Recognition of an SCP2 Domain Protein by a Nanobody

The target is an SCP2 domain-containing protein from Candidatus Hakubella thermalkaliphila, and the sequence used may be just one domain of it.

Target sequence: MTYAYGTAEWEKAYLEMVEKRLATVARPYILGSPEWVATYEKMIQESQEYKEAAKGWEGTVVIHIMANPALGLPEDSYLLLDLWHGECRSVRLVPREVGVKADYILSGELERWEAVTSGALNVTKAMMQGKIKLKGSLAKIVRYVKASTLLTEIATHIETRHLSQLSDEEREQYRKELNELKAEFGF

The binder is a nanobody of 123 residues, numbered sequentially along the chain and not by an antibody convention.

Starting sequence: QVQLVETGGGLVQAGGSLRLSCAASGSTFSFNTMGWFRQAPGKEREFVATIGSILESTYYADSVKGRFTISRDNGKNMVYLQMHSLKPEDTAIYYCAASLRYARDREELYDYWGQGTQVTVSS

Co-folded model of the target and the binder:
């Protein structure tokens, strides 16, 4: 990979990549794409309601989307939410070795996350039903259920296109883009 | 290279109004945050106002709240600062700034700066 995570060079290149994609990619955005993740980041950062609800929260949260090669996601994807005391410092796509070290990891199949972002699946209920697996303290997540609900609601407001909705041609083009991003950034 | 150019400064009497404009050479939507700072003679540069790119949420310094309004027009790649009820204490060079990160009032996170435009408020 061209850039090593945790360096200033990786961060600068990542931010420039996001800038370029936001300027050129049309809505709706594919769930979990860099432009989708950047939009999610911006909406969390601009949410005063989230800031208030999460004022005591400490810990990073990863959304772990399990690979689904048939739908165009050839490898697991890790979305790292850097959350602290009501602030969202960043939301980034990160390499597996970074994502697995988060304080809280919510793991699920692609279709589960599509259901969450469409409003059909509640994350807290999904964790209790075993549809989404949690690594980390469930008790702390329940204590901050209002913040967790706001993060889910924000995700449902993003103009989103799901991988299950793509044509075969669109999936192949997107797979190619994901491979290029992995070569540059490791994710 | 992104360039930011401020216009609209000038001399105005106390109680008057001015509208500052900031033209960006690239897409303003691509920045996370854009804002205005000001520097009066003999003072450190200080935060004035900031606006986000997606919800256009705003945040203001206490000294200008209720008198100044920041807005953006992504179609024209412009950011504006509408100033009302101006006071002599508002006299300063006003700078437009932009960040790829969520910067709000944290000056050190702004990567791109204009050259500034002078605002002078007479008694």
């Amino acid at each position: 990979m061209t850039y090593a995570y945790g360096t200033a060079e990786w961060e600068k290149a990542y931010l420039e990549m996001v800038e370029k994609r936001l300027a050129t990619v049309a809505r709706p955005y594919i769930l979990g794409s860099p432009e989708w993740v950047a939009t999610y980041e911006k909406m969390i950062q601009e949410s005063q309601e989230y800031k208030e609800a999460a004022k005591g929260w400490e810990g990073t949260v990863v959304i772990h989307i399990m690979a689904n090669p048939a739908l165009g996601l050839p490898e697991d994807s890790y979305l790292l939410l850097d959350l602290w005391h009501g602030e969202c410092r960043s939301v980034r796509l990160v390499p597996r070795e970074v994502g697995v070290k988060a304080d809280y990891i919510l793991s699920g199949e692609l279709e589960r996350w599509e259901a969450v972002t469409s409003g059909a699946l509640n994350v807290t209920k999904a964790m209790m039903q075993g549809k989404i697996k949690l690594k980390g303290s469930l008790a702390k997540i329940v204590r901050y259920v209002k913040a967790s609900t706001l993060l889910t609601e924000i995700a449902t407001h993003i103009e989103t296109r799901h991988l299950s909705q793509l044509s075969d041609e669109e999936r192949e083009q997107y797979r190619k883009e994901l491979n290029e991003l992995k070569a540059e950034f490791g994710f | 290279q992104v360039q930011l150019v401020e216009t609209g400064g000038g001399l105005v009497q106390a109680g008057g109004s001015l509208r500052l404009s900031c033209a960006a050479s690239g897409s303003t939507f691509s920045f996370n945050t854009m804002g205005w700072f000001r520097q009066a003679p003999g003072k450190e540069r200080e935060f004035v106002a900031t606006i986000g790119s997606i919800l256009e949420s705003t945040y203001y310094a206490d000294s200008v709240k209720g008198r100044f309004t920041i807005s953006r027009d992504n179609g024209k790649n412009m950011v504006y600062l509408q100033m009302h009820s101006l006071k002599p204490e508002d006299t300063a060079i006003y700078y437009c700034a932009a960040s790829l990160r969520y910067a709000r009032d944290r000056e050190e996170l702004y990567d791109y700066w204009g050259q500034g435009t002078q605002v002078t408020v007479s008694s």

The site is largely helical. One stretch of the target presents Leu15, Val18, Glu19, Leu22 and Ala23, and another presents Ala38, Thr39, Lys42, Met43, Gln45 and Glu46, with Lys51 further along. At the start, the nanobody's CDR1 meets Glu19, Lys42 and Gln45, its CDR2 gathers around Glu46, and its CDR3 reaches Leu15, Glu19 and Gln45. Every structure and effect described here is computed, not measured. Each mutant is made from, and compared with, the best design so far, called the incumbent.

The first mutant combines T28V in CDR1 with E56N in CDR2. Thr28 has no steady contact with the target, while Glu56 makes a backbone hydrogen bond to the target's Glu46. Relative to the start, the pair is likely to benefit binding, and it becomes the incumbent. Val28 grazes the target's Ala23, Asn56 keeps the backbone bond, and the binder's Asn32 gains a hydrogen bond to Lys42. Removing a negative charge near Glu46 may help, as may the nonpolar valine, but their shares cannot be separated.

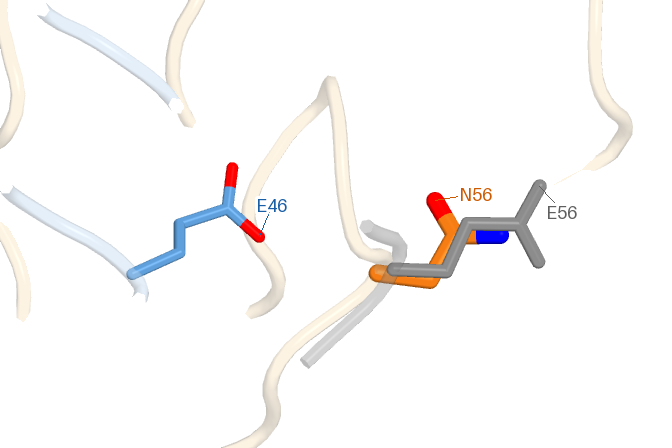
E56N beside the target's Glu46, with the old side chain in gray, the new one in orange and target residues in blue. Each close-up shows one of several predicted models, with close polar atoms joined by dashes; the description keeps to bonds found in a majority of the models.

I54Y replaces a CDR2 isoleucine that rests against the target's Lys42, Met43 and Glu46 and bonds to Glu46 through its backbone. With it applied, binding is predicted to be reduced. Tyr54 keeps the bond and lies against Thr39, Lys42 and Met43. It makes no new hydrogen bond, so the cost may come from placing an unpartnered hydroxyl on a largely nonpolar patch.

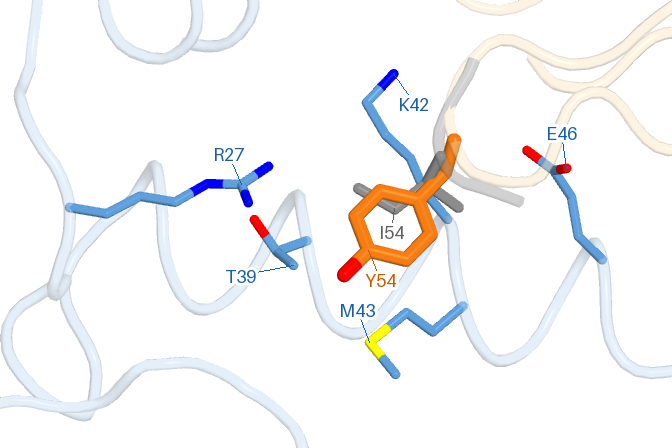
I54Y with the target's Arg27, Thr39, Lys42, Met43 and Glu46.

The next mutant changes the same isoleucine with I54L and adds N56G, at a residue whose backbone bonds to the target's Glu46. Put simply, the pair is expected to make the nanobody stick less tightly. Leu54 still meets Lys42 and Met43, but backbone bonds to Glu46 disappear at binder positions 53, 54 and 56. Either the altered branching or the flexible glycine could be loosening the loop.

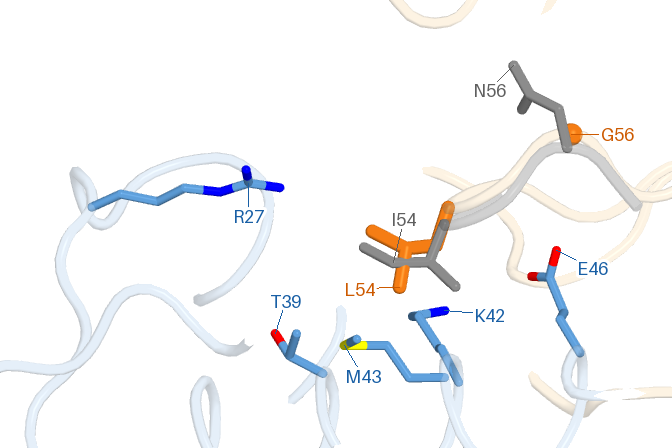
I54L and N56G with the target's Thr39, Lys42, Met43 and Glu46.

S53D puts an acid in place of a CDR2 serine whose backbone bonds to the target's Glu46. The computed verdict is that binding is greatly worsened. Asp53 keeps that bond and even forms a salt bridge with Lys42, while the binder's Asn32 loses its bond to the lysine. The salt bridge probably cannot repay the cost of confining a larger, charged group so near Glu46.

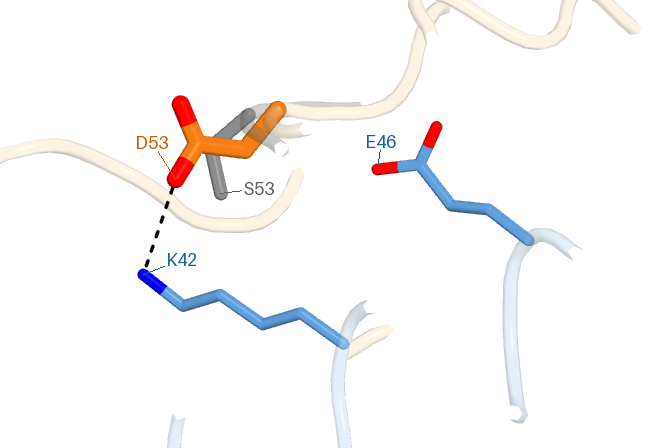
S53D with the target's Lys42 and Glu46.

G52H adds a side chain to a CDR2 glycine that only brushes the target's Glu46. It is likely to be highly detrimental to binding. The mutant cannot be placed reliably on the target, so its contacts are unknown. An imidazole ring may not fit here, or the loop may need a backbone shape that glycine allows.

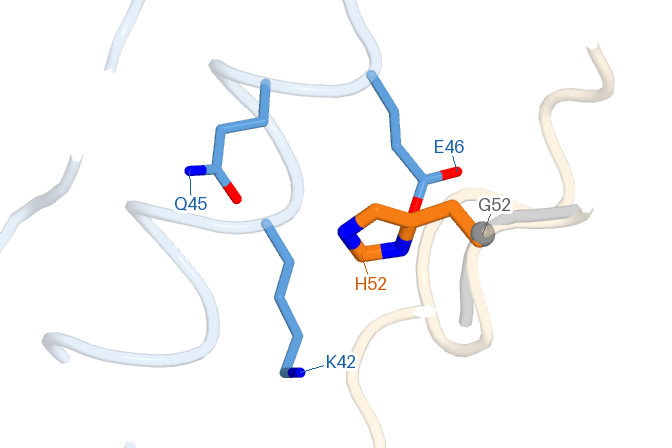
G52H, laid onto the incumbent's pose, with the target's Lys42, Gln45 and Glu46.

S30A and S53N alter a CDR1 serine in faint contact with the target's Glu19 and the CDR2 serine bonded to Glu46. With both applied, predicted binding is sharply reduced, and no trustworthy complex emerges. A shortage of room at position 53 would fit both this mutant and the aspartate, although S30A may contribute.

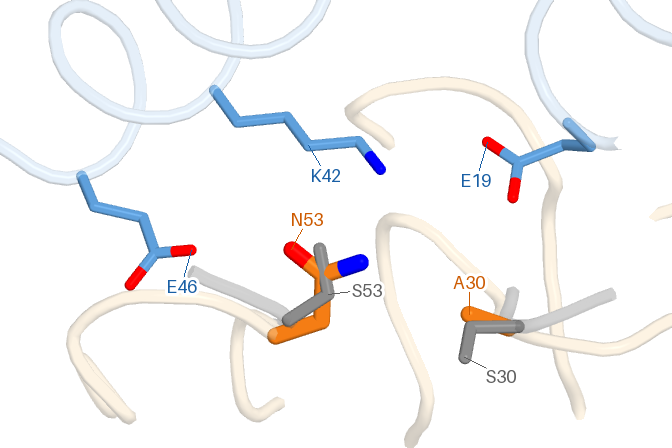
S30A and S53N with the target's Glu19, Lys42 and Glu46.

I54V comes together with Y102V. The binder's Ile54 lies against Lys42, Met43 and Glu46, while Tyr102 in CDR3 covers Gln45 and Glu46 and hydrogen-bonds to the backbone of Gln45. The pair is expected to make the nanobody stick far less tightly. Its placement is uncertain, but both side chains shrink, which plausibly removes contact surface from two loops at once.

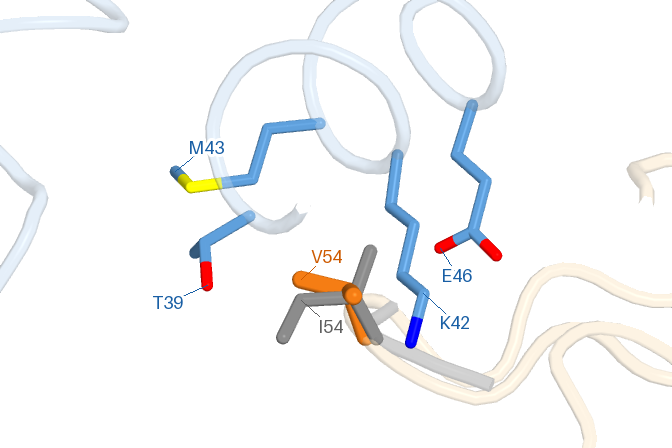
I54V with the target's Thr39, Lys42, Met43 and Glu46.

Y102I and R104L replace that same tyrosine and a CDR3 arginine that sits near the like charge of the target's Lys51. The computed verdict is much worse binding, again without a dependable pose. Any relief of repulsion appears to be outweighed. Loss of the tyrosine is a suspect shared with the preceding mutant, but the arginine may have a role of its own.

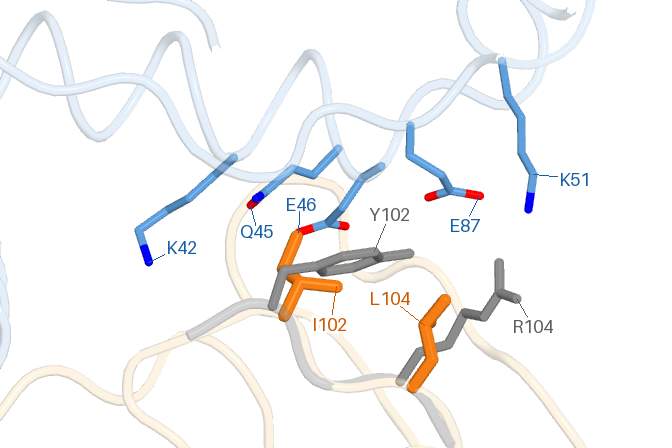
Y102I and R104L, laid onto the incumbent's pose, with the target's Gln45, Glu46 and Lys51.

N32Y enlarges a CDR1 asparagine that touches and hydrogen-bonds to the target's Lys42. It is likely to benefit binding, and it joins T28V and E56N in a new incumbent. The pose shifts, and Tyr32 lies against Glu19 and hydrogen-bonds to it. The binder's Val28 settles against Leu22 and Ala23, and Phe31 also gains Leu22, while Phe29 leaves Glu19 and Ser57 loses hydrogen bonds to Glu46. The advantage probably comes from both the tyrosine's reach and the new hydrophobic contact.

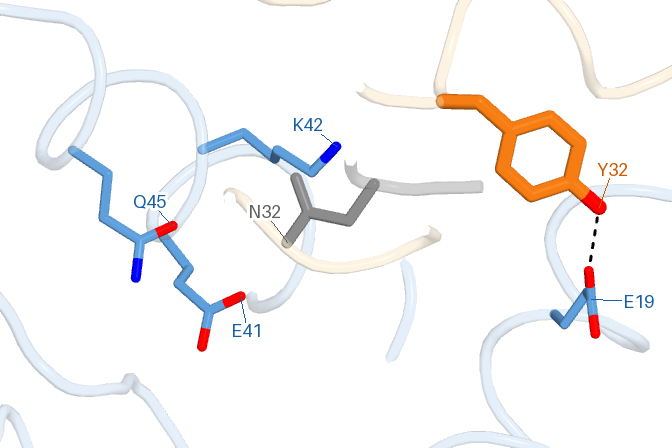
N32Y with the target's Glu19, Glu41, Lys42 and Gln45.

F31P removes a CDR1 ring that sits among the target's Leu22, Ala38, Thr39 and Lys42, at a residue whose backbone also bonds to Lys42. With it applied, binding is predicted to be greatly reduced, and no credible arrangement is found. Proline is too small to span both helical stretches and restricts the backbone, so it may disrupt packing and bonding together.

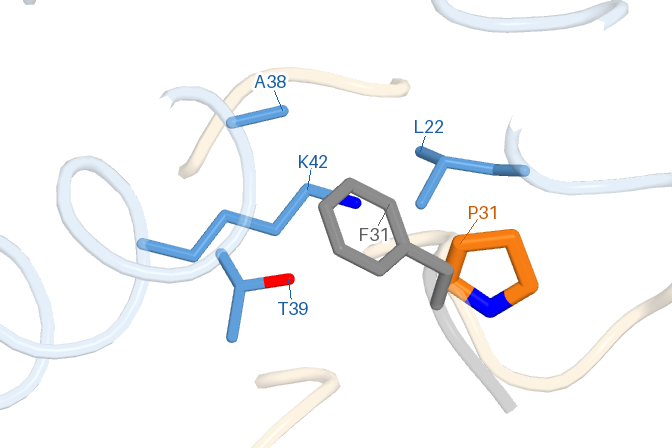
F31P with the target's Leu22, Ala38, Thr39 and Lys42.

I54F returns to the CDR2 isoleucine, which now contacts the target's Lys42 and Met43 and retains its backbone bond to Glu46. The mutation is expected to make the nanobody stick more tightly, and it is carried into the incumbent. Phe54 keeps these contacts and adds Thr39, though the binder's Asn56 loses its bond to Glu46. Tyrosine reached the same residues, which suggests that the patch suits a ring without a hydroxyl. However, tyrosine was tried before N32Y shifted the pose, so the comparison is imperfect.

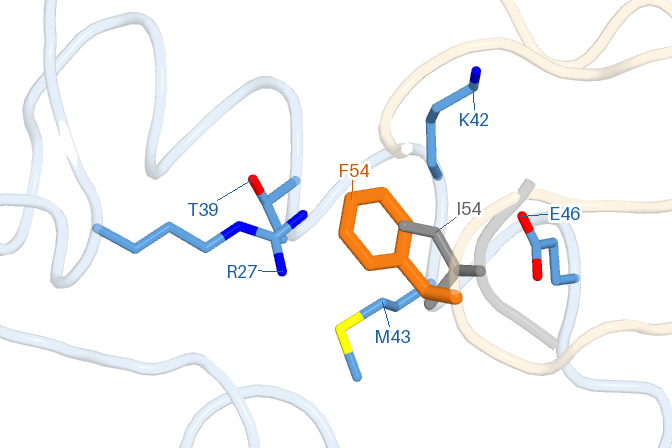
I54F with the target's Arg27, Thr39, Lys42, Met43 and Glu46.

Y102D and Y112H change two CDR3 tyrosines, the former lying against the target's Gln45 and Glu46, the latter against Glu19, to which it hydrogen-bonds. The computed verdict is that binding is greatly worsened. Asp102 still touches Gln45 but brings its charge close to Glu46. His112 keeps the hydrogen bond without the packing, and the binder's Leu100 leaves Leu15. New bonds from the binder's Ser27 to the Ala23 backbone and from Ser53 to Glu46 apparently cannot offset the repulsion and lost surface.

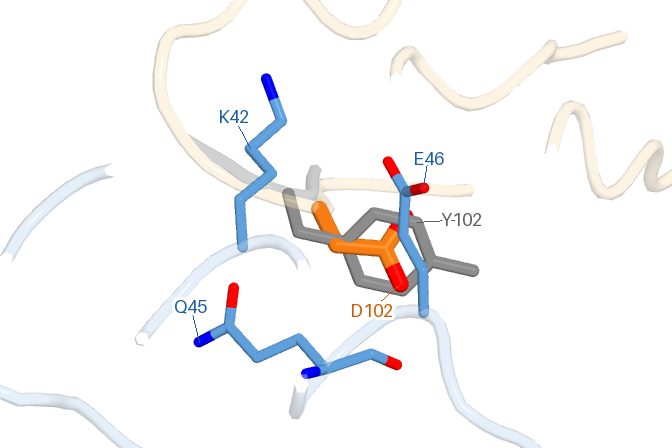
Y102D with the target's Lys42, Gln45 and Glu46.

S53R replaces the serine that now hydrogen-bonds to the target's Lys42 as well as, through its backbone, to Glu46. It is likely to be highly detrimental to binding, and the pose becomes unreliable. Arginine could repel Lys42, but acidic and neutral replacements also fare badly, so crowding is the simplest common explanation.

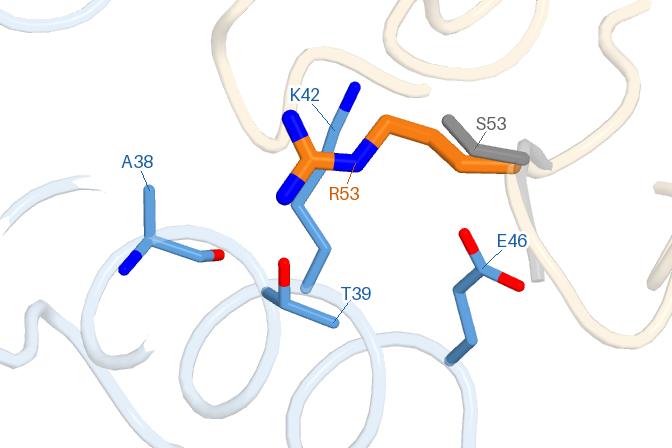
S53R, laid onto the incumbent's pose, with the target's Ala38, Thr39, Lys42 and Glu46.

L100S is paired with Y112H. The binder's Leu100 covers the target's Leu15, Val18 and Glu19 and makes a backbone bond to Lys42, while Tyr112 lies against Glu19 and bonds to it. With both applied, predicted binding falls steeply, and no convincing complex forms. Serine would leave the nonpolar patch poorly covered, but Y112H appears in another poor mutant too, so the blame cannot be assigned.

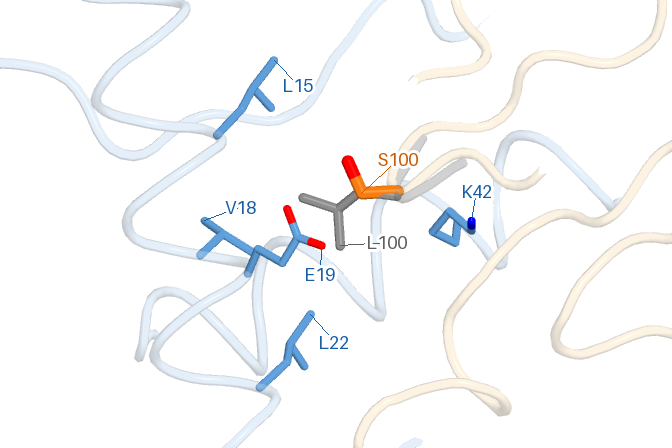
L100S with the target's Leu15, Val18, Glu19, Leu22 and Lys42.

S57T adds a methyl group to a CDR2 serine that hydrogen-bonds to the backbone of the target's Glu46. The nanobody is expected to stick about as tightly as before, and the incumbent stays. Thr57 keeps the bond and leans on Glu46, and the binder's Ser53 gains a bond to that residue. The methyl seems to be accommodated without adding much.

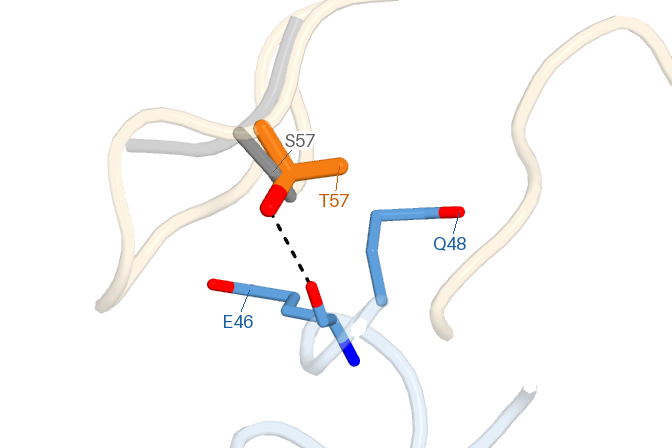
S57T with the target's Glu46 and Gln48.

The best design therefore carries T28V, N32Y, I54F and E56N. Its interface is modelled with confidence, and it is predicted to bind far better than the start.

Final sequence: QVQLVETGGGLVQAGGSLRLSCAASGSVFSFYTMGWFRQAPGKEREFVATIGSFLNSTYYADSVKGRFTISRDNGKNMVYLQMHSLKPEDTAIYYCAASLRYARDREELYDYWGQGTQVTVSS

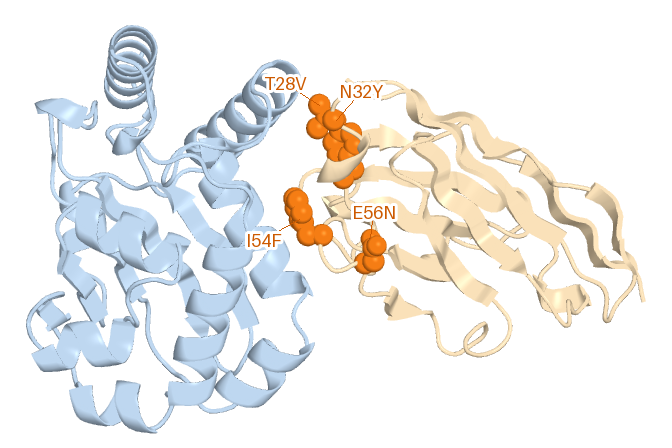
The final complex, with the target in pale blue, the binder in pale orange and the side chains that differ from the start as orange spheres.

For this target, the predictions favor nonpolar cover on both helical stretches, supported by hydrogen bonds to Glu19, Lys42 and Glu46. On the binder, that means Phe31 between the target's Leu22 and Thr39, a phenylalanine at 54 over Thr39, Lys42 and Met43, and a tyrosine at 32 to reach Glu19. They also favor keeping Leu100 over Leu15 and Val18, Tyr102 over Gln45 and Glu46, and Tyr112 at Glu19, along with the adopted Val28 and Asn56, although all of these were changed only in pairs.

Near the target's Lys42 and Glu46, the predictions favor a compact CDR2 that retains Gly52 and Ser53, with either serine or threonine at 57. They argue against bulk at binder positions 52 and 53, proline at 31, loss of the CDR3 rings, and acidic side chains close to Glu46, even when a salt bridge to Lys42 is available.